# Reshaping a nanobody against a PucR helix-turn-helix domain

The starting design is a 126-residue nanobody (VHH) set against a PucR C-terminal helix-turn-helix domain-containing protein from Actinomycetes. Every structure and outcome here is a model prediction, not an experimental result.

Target sequence: MRLTSRCPHGATSFEDLGVIRVLDTGDGGAKLRRFVRDWLGPLLDYDTHNRSHLVRTLSHHLDCGGNYDHTAAALVIHRSTLRYRLQRIREISGLDLAEAGNRLNLHVATRAWRILDGPQGRT

Starting nanobody: QVQLVESGGGLVQPGGSLRLSCAASGSTSEYAIRGWYRQAPGKQRELVAHIRSSVNLKYADSVKGRFTISRDNAKNTVYLQMNSLKPEDTAVYYCNERVIIYPDDPGGPLGTINSWGQGTQVTVSS

Co-folded model of the target and the binder:
Amino acid sequence: MRLTSRCPHGATSFEDLGVIRVLDTGDGGAKLRRFVRDWLGPLLDYDTHNRSHLVRTLSHHLDCGGNYDHTAAALVIHRSTLRYRLQRIREISGLDLAEAGNRLNLHVATRAWRILDGPQGRT
Amino acid sequence: QVQLVESGGGLVQPGGSLRLSCAASGSTSEYAIRGWYRQAPGKQRELVAHIRSSVNLKYADSVKGRFTISRDNAKNTVYLQMNSLKPEDTAVYYCNERVIIYPDDPGGPLGTINSWGQGTQVTVSS
Repeated sequence: MRLTSRCPHGATSFEDLGVIRVLDTGDGGAKLRRFVRDWLGPLLDYDTHNRSHLVRTLSHHLDCGGNYDHTAAALVIHRSTLRYRLQRIREISGLDLAEAGNRLNLHVATRAWRILDGPQGRT
Repeated sequence: QVQLVESGGGLVQPGGSLRLSCAASGSTSEYAIRGWYRQAPGKQRELVAHIRSSVNLKYADSVKGRFTISRDNAKNTVYLQMNSLKPEDTAVYYCNERVIIYPDDPGGPLGTINSWGQGTQVTVSS
């Protein structure tokens, strides 16, 4: 399966970052799943209950460097839908997306989530 | 309905330590926001600390560096370790749980449910 969360309009691919390899501890992904749960758990829980796509939206937004037009284009949604989802992300997570440390950790977590959530060829 | 049971309050001298515990029963939400508030006589109830996860927590400025909040999901218990206690920390400490309620209509407003413990007295005096 190919990762489809890249921003086609200029964001650097996150797959090239070595930080995911540093998080691989050989424990079957247990620590990586804990990291994802710590950062994204409330959003993932909301998405499951509401059949929504907040985590996917956040992933694309971070890949696009926070650019609304590029994010909306990458998701193939209207900008008003993107604005609504980003507001809901803030409300559910309780995290300040203007804080650079939060953005970095959320970016890593969304990339890790895609790896953990996307089993290939065996399903 | 969640029930919150506080323990660990008491009388301590300035510079001392106490550990408050808040056990929850009836709650299954790992992502509930749990925390501690305090109310001194004649004052408004104020946030001391809250925690959602090991990476999603906050402290009041007046307690940063002295108090540590932690959460044990297996025991459904939240702890407040209070070090370097000062007379101004004297208050009734209340445990709180806040759960975000997802709307039936996906576009609807988020709700919240707040649950409170009965409070435990912490007194810091020589």

Numbering is sequential along each chain and follows no antibody scheme.

All three CDRs meet a mostly helical surface. In CDR1, E30 forms a salt bridge with target R37, and Y31 lies over target G41, P42 and D45. CDR2 reaches from target D38 and W39 across to I92 and S93. CDR3 sets Y102 against target D45, Y46 and H49, and L110 against target R88 and I92, with backbone hydrogen bonds in between. Each variant changes the running best, initially this design.

## 1. L110Y

Binder L110, in CDR3, rests against target R88 and I92. With L110Y, predicted affinity falls far below that of the running best. The variant has no reliable pose, so we can only infer that tyrosine is too long or polar for this spot.

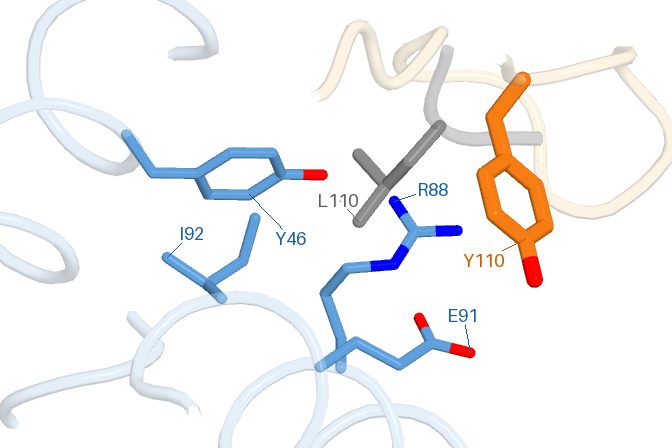
L110Y laid onto the earlier pose beside target Y46, R88, E91 and I92, with the old side chain gray, the new one orange and target residues blue. Each close-up shows one of several predicted models, with close polar atoms joined by dashes; some don't hold up in repeat predictions, and the text doesn't count them.

## 2. P106F

The backbone of CDR3 P106 hydrogen-bonds to target Y84. In the P106F variant, the modelled association is much weaker than in the running best. No dependable pose emerges. Proline restricts the backbone, and may hold the loop in a shape that phenylalanine cannot maintain.

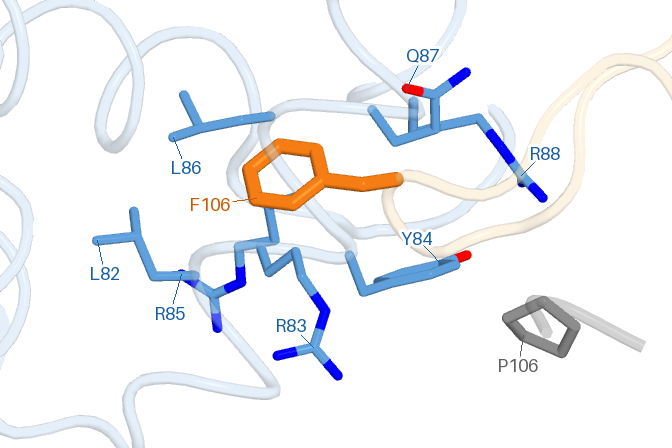
P106F laid onto the earlier pose, near target L82 through R88.

## 3. G108Y

Here we examine G108Y, at a CDR3 glycine whose backbone hydrogen-bonds to target R88. Predicted binding is diminished, and the placement becomes uncertain. The loop may need backbone angles that come easily only to glycine.

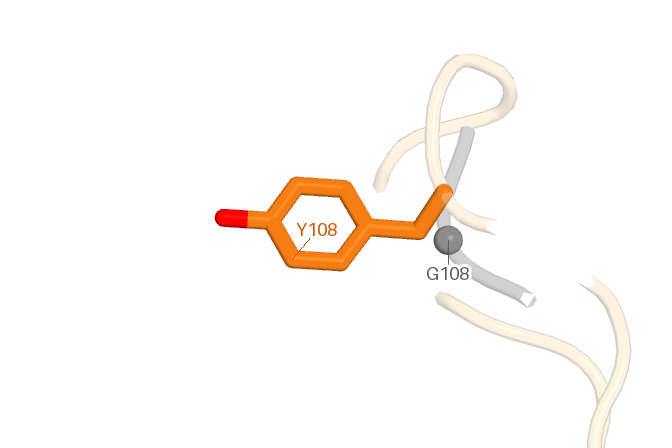
G108Y, with no target residue near enough to draw.

## 4. R52Y

In CDR2, R52 lies against target P42 and hydrogen-bonds to the backbone of I92. Set against the running best, R52Y is a weaker predicted binder, with no settled pose. A rigid ring probably cannot reproduce arginine's flexible reach toward backbone carbonyls.

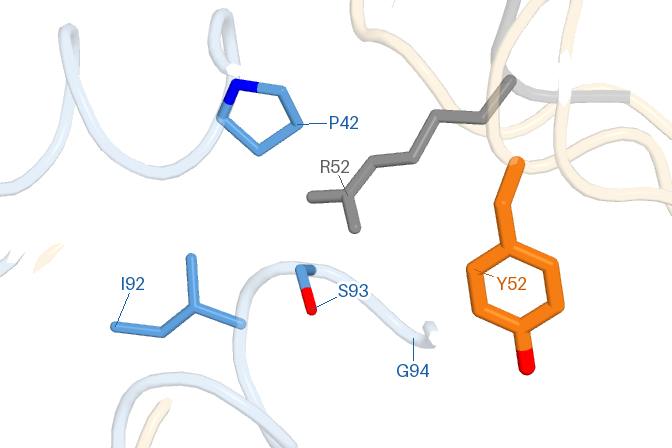
R52Y beside target P42, I92, S93 and G94.

## 5. V55I+R98K+G108P

CDR2 V55 touches target D38 and W39. In CDR3, R98 has no lasting contact, and G108 bonds to target R88. The computed binding of V55I+R98K+G108P is weaker than that of the running best, and its pose is unresolved. Losing the glycine again is suspect, but these changes cannot be separated.

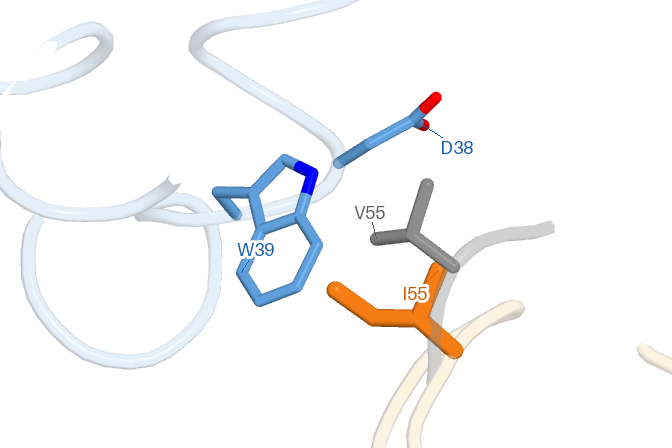
V55I beside target D38 and W39.

## 6. Y102N

CDR3 Y102 hydrogen-bonds to target D45 and lies against D45, Y46 and H49. Y102N lowers predicted affinity relative to the running best and yields no trustworthy pose. Asparagine can still hydrogen-bond, but presumably cannot replace the ring's broad contact surface.

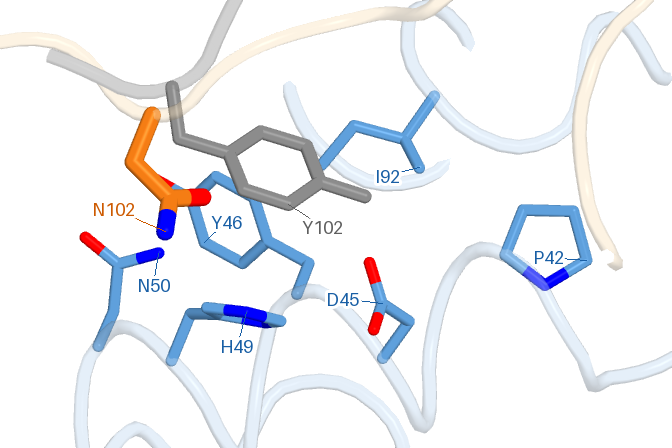
Y102N among target P42, D45, Y46, H49, N50 and I92.

## 7. P103F

CDR3 P103 only grazes target N50. In the P103F variant, the computed interaction is weaker than in the running best, and the pose is uncertain. So slight a contact explains little; this proline may also help shape the loop.

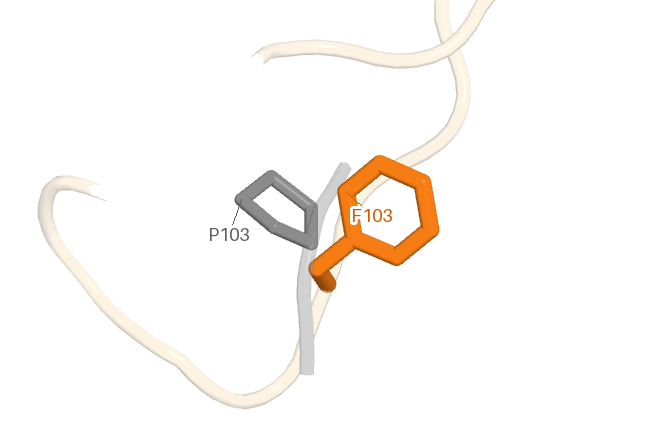
P103F, with no target residue close enough to show.

## 8. R52T

R52T replaces the CDR2 arginine that spans target P42 and the I92 backbone. Predicted binding is diminished, with no clear placement. Threonine is short, and together with the tyrosine result this suggests a need for a long, flexible hydrogen-bond donor.

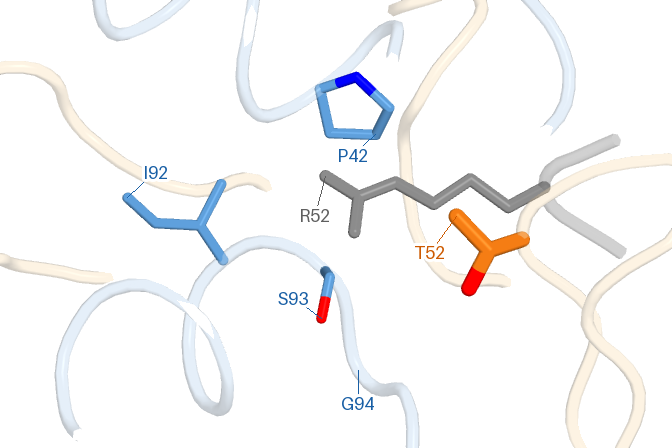
R52T near target P42, I92, S93 and G94.

## 9. L110R

L110R puts a charged side chain where leucine meets target R88 and I92. The variant is a weaker predicted binder than the running best and lacks a reliable pose. Arginine probably fits the leucine's space poorly, and brings positive charge close to target R88.

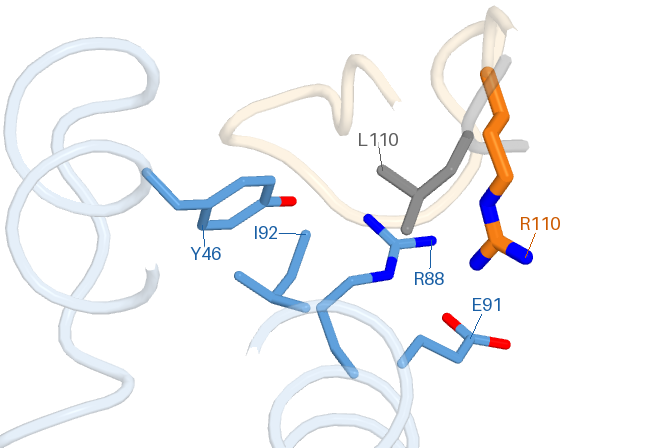
L110R laid onto the earlier pose, beside target Y46, R88, E91 and I92.

## 10. S54G

CDR2 S54 hydrogen-bonds to target D38. For S54G, modelled binding is stronger than that of the running best, and the change is carried forward.

Glycine only brushes target D38, but its neighbours rearrange. Binder R52 trades its bond to the target I92 backbone for one to the D38 backbone, and binder L57 gains contact with target L95. Binder S53 and N56 lose their bonds to the backbones of target D38 and S93. Glycine's freedom probably lets CDR2 settle into a better fit, despite the lost hydrogen bonds.

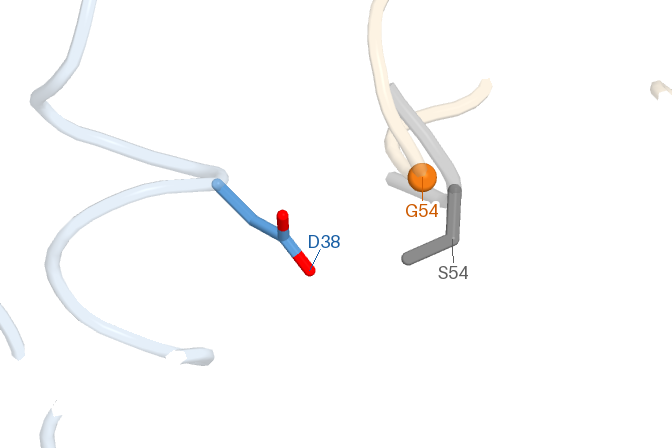
S54G beside target D38.

## 11. Y102F

Y102F removes the hydroxyl from the CDR3 ring lying against target D45, Y46 and H49. Predicted affinity roughly matches the running best, so the change is not kept. Phenylalanine touches the same residues. Taken with Y102N, this suggests that the ring matters and the hydroxyl is dispensable.

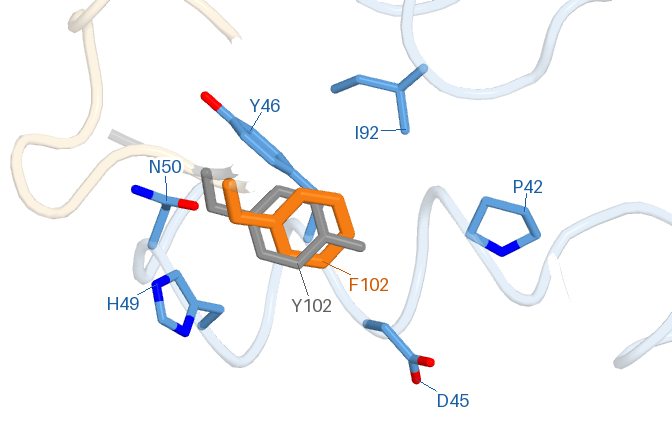
Y102F among target P42, D45, Y46, H49, N50 and I92.

## 12. N56V

CDR2 N56 now has no persistent target contact. In the N56V variant, the predicted association is stronger, and it becomes the running best. Valine makes no lasting contact either, but binder I100 in CDR3 now meets target I92. The effect looks indirect, perhaps through valine's restriction of the CDR2 backbone.

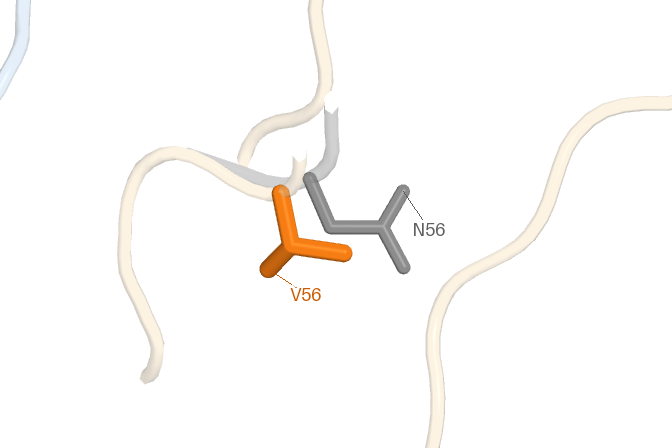
N56V, with no target residue within drawing range.

## 13. L110I

Next is L110I, at a CDR3 leucine now touching target R88, E91 and I92. Computed binding is diminished. Isoleucine keeps only the R88 contact, and binder Y102 loses target H49. Since the two side chains are isomers, shape is the likely cause: isoleucine branches nearer the backbone and fills the space differently.

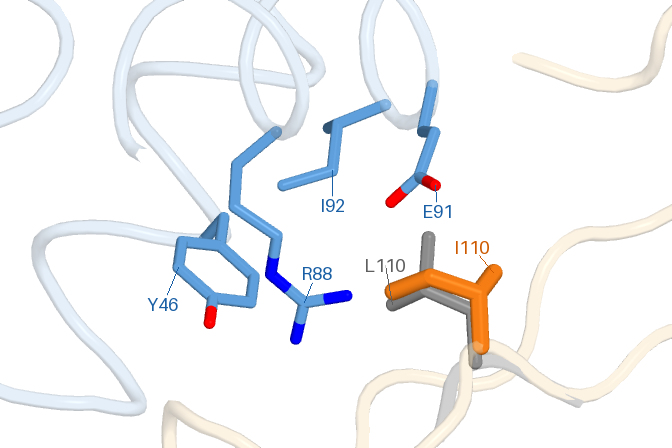
L110I beside target Y46, R88, E91 and I92.

## 14. S29Y+V55I+Y102F

CDR1 S29 has no steady contact, and CDR2 V55 touches target D38 and W39. CDR3 Y102 lies against target D45, Y46 and H49, now with a hydrogen bond to the P42 backbone. Set against the running best, S29Y+V55I+Y102F is a stronger predicted binder, and all three changes are kept.

Binder Y29 makes no lasting contact, while I55 and F102 keep the same packing partners and the hydrogen bond is lost. These contacts do not explain the gain. Y102F alone was neutral in an earlier background, and no single change can be credited.

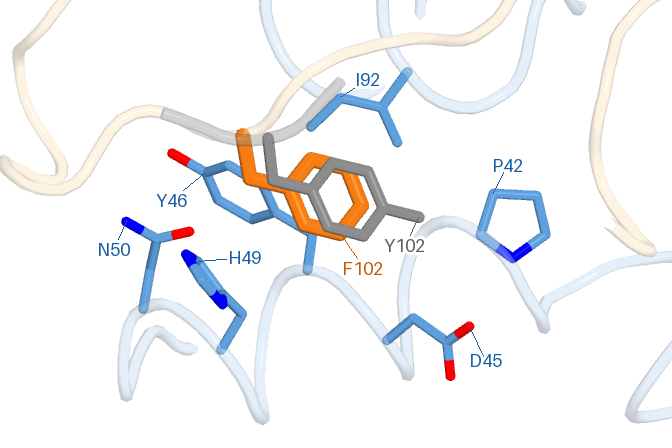
Y102F in this variant, among target P42, D45, Y46, H49, N50 and I92.

## 15. Y31E+F102N+G107D

CDR1 Y31 covers target R37, G41, P42 and D45. In CDR3, F102 meets target D45, Y46 and H49, while G107 skims target Y84 and R88. The modelled binding of Y31E+F102N+G107D is far weaker than that of the running best, with no dependable pose. Removing two aromatic rings and placing a carboxylate near target D45 could each contribute, as could losing the glycine.

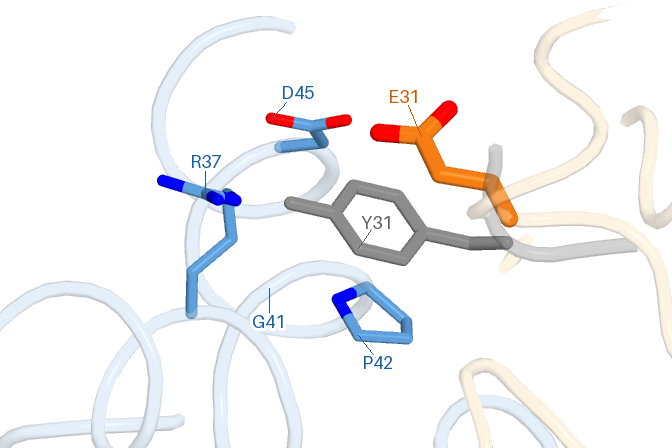
Y31E laid onto the earlier pose, beside target R37, G41, P42 and D45.

## 16. L57H

CDR2 L57 rests against G94 and L95 in a target loop. With L57H, predicted affinity drops sharply relative to the running best. Histidine holds no steady contact there, probably because its polar ring is a poor partner for this nonpolar patch.

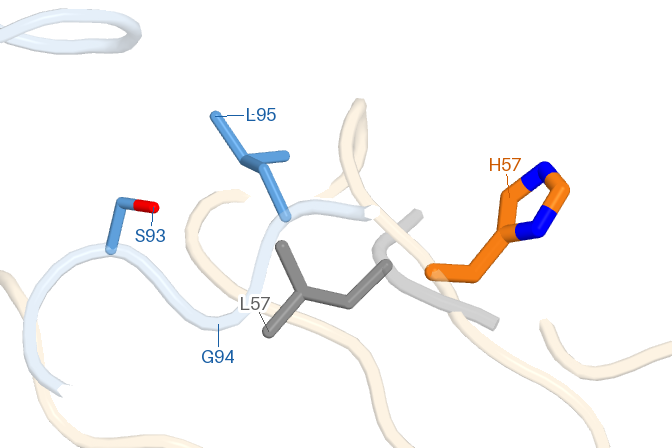
L57H near target S93, G94 and L95.

## 17. L110F

L110F offers a nonpolar ring where leucine meets target R88, E91 and I92. The computed interaction is weaker than in the running best. Phenylalanine keeps those partners and adds target Y46, so the contacts do not explain the loss. With tyrosine, arginine and isoleucine also faring worse, the site appears to prefer leucine's particular size and shape.

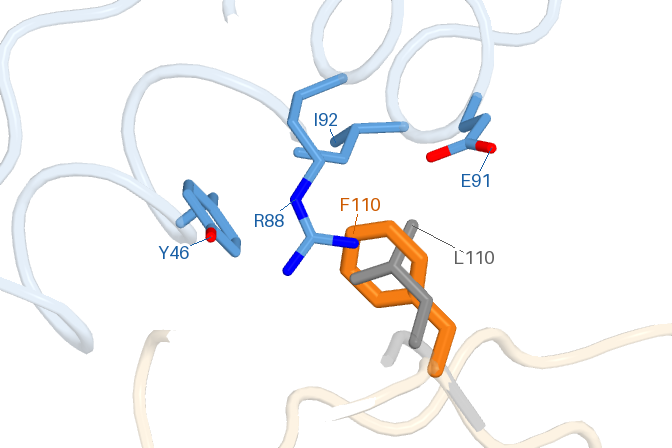
L110F beside target Y46, R88, E91 and I92.

## 18. Y31I

Y31I replaces the CDR1 ring covering target R37, G41, P42 and D45. Predicted binding is greatly diminished. Isoleucine reaches only P42, which suggests that hydrophobicity alone is insufficient and that a broad, flat side chain suits this helical surface.

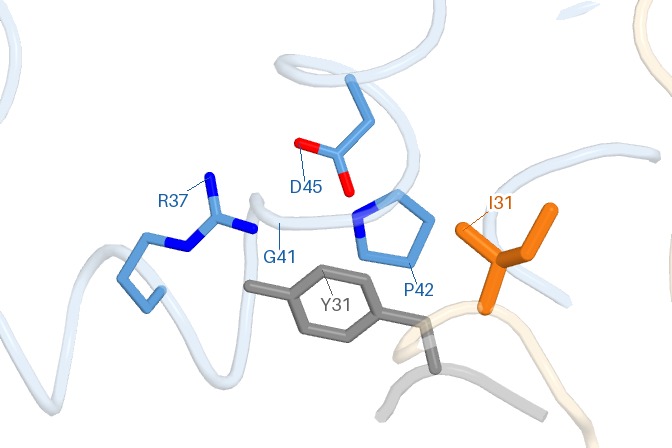
Y31I beside target R37, G41, P42 and D45.

## The overall best design

The best design is variant 14, carrying S29Y+S54G+V55I+N56V+Y102F. It is predicted to bind far better than the start, though its modelled interface is only moderately certain.

Final nanobody: QVQLVESGGGLVQPGGSLRLSCAASGSTYEYAIRGWYRQAPGKQRELVAHIRSGIVLKYADSVKGRFTISRDNAKNTVYLQMNSLKPEDTAVYYCNERVIIFPDDPGGPLGTINSWGQGTQVTVSS

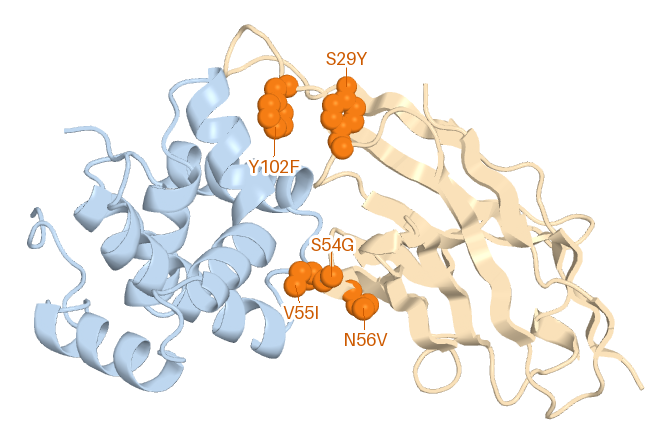
The final complex, with the target pale blue, the binder pale orange and side chains that differ from the start as orange spheres.

## What this target wants

The predictions favor aromatic rings at two binder positions: tyrosine at 31, over target R37, G41, P42 and D45, and phenylalanine or tyrosine at 102, against target D45, Y46 and H49. They favor leucine at 57, against target G94 and L95, and at 110, against target R88, E91 and I92.

In CDR2, they favor arginine at 52, which finally bonds to the backbones of target D38 and S93, with glycine at 54 and valine at 56 apparently acting through loop shape. Binder I55 covers target D38 and W39, though its own benefit is not isolated. Binder E30 pairs with target R34 and R37, but was never varied.

In CDR3, the predictions favor keeping P103, P106 and G108, whose backbones hydrogen-bond to target N50, Y46 and R88. They disfavor bulky rings at those three positions, smaller or more polar replacements for the interface aromatics and leucines, and even close substitutes for L110.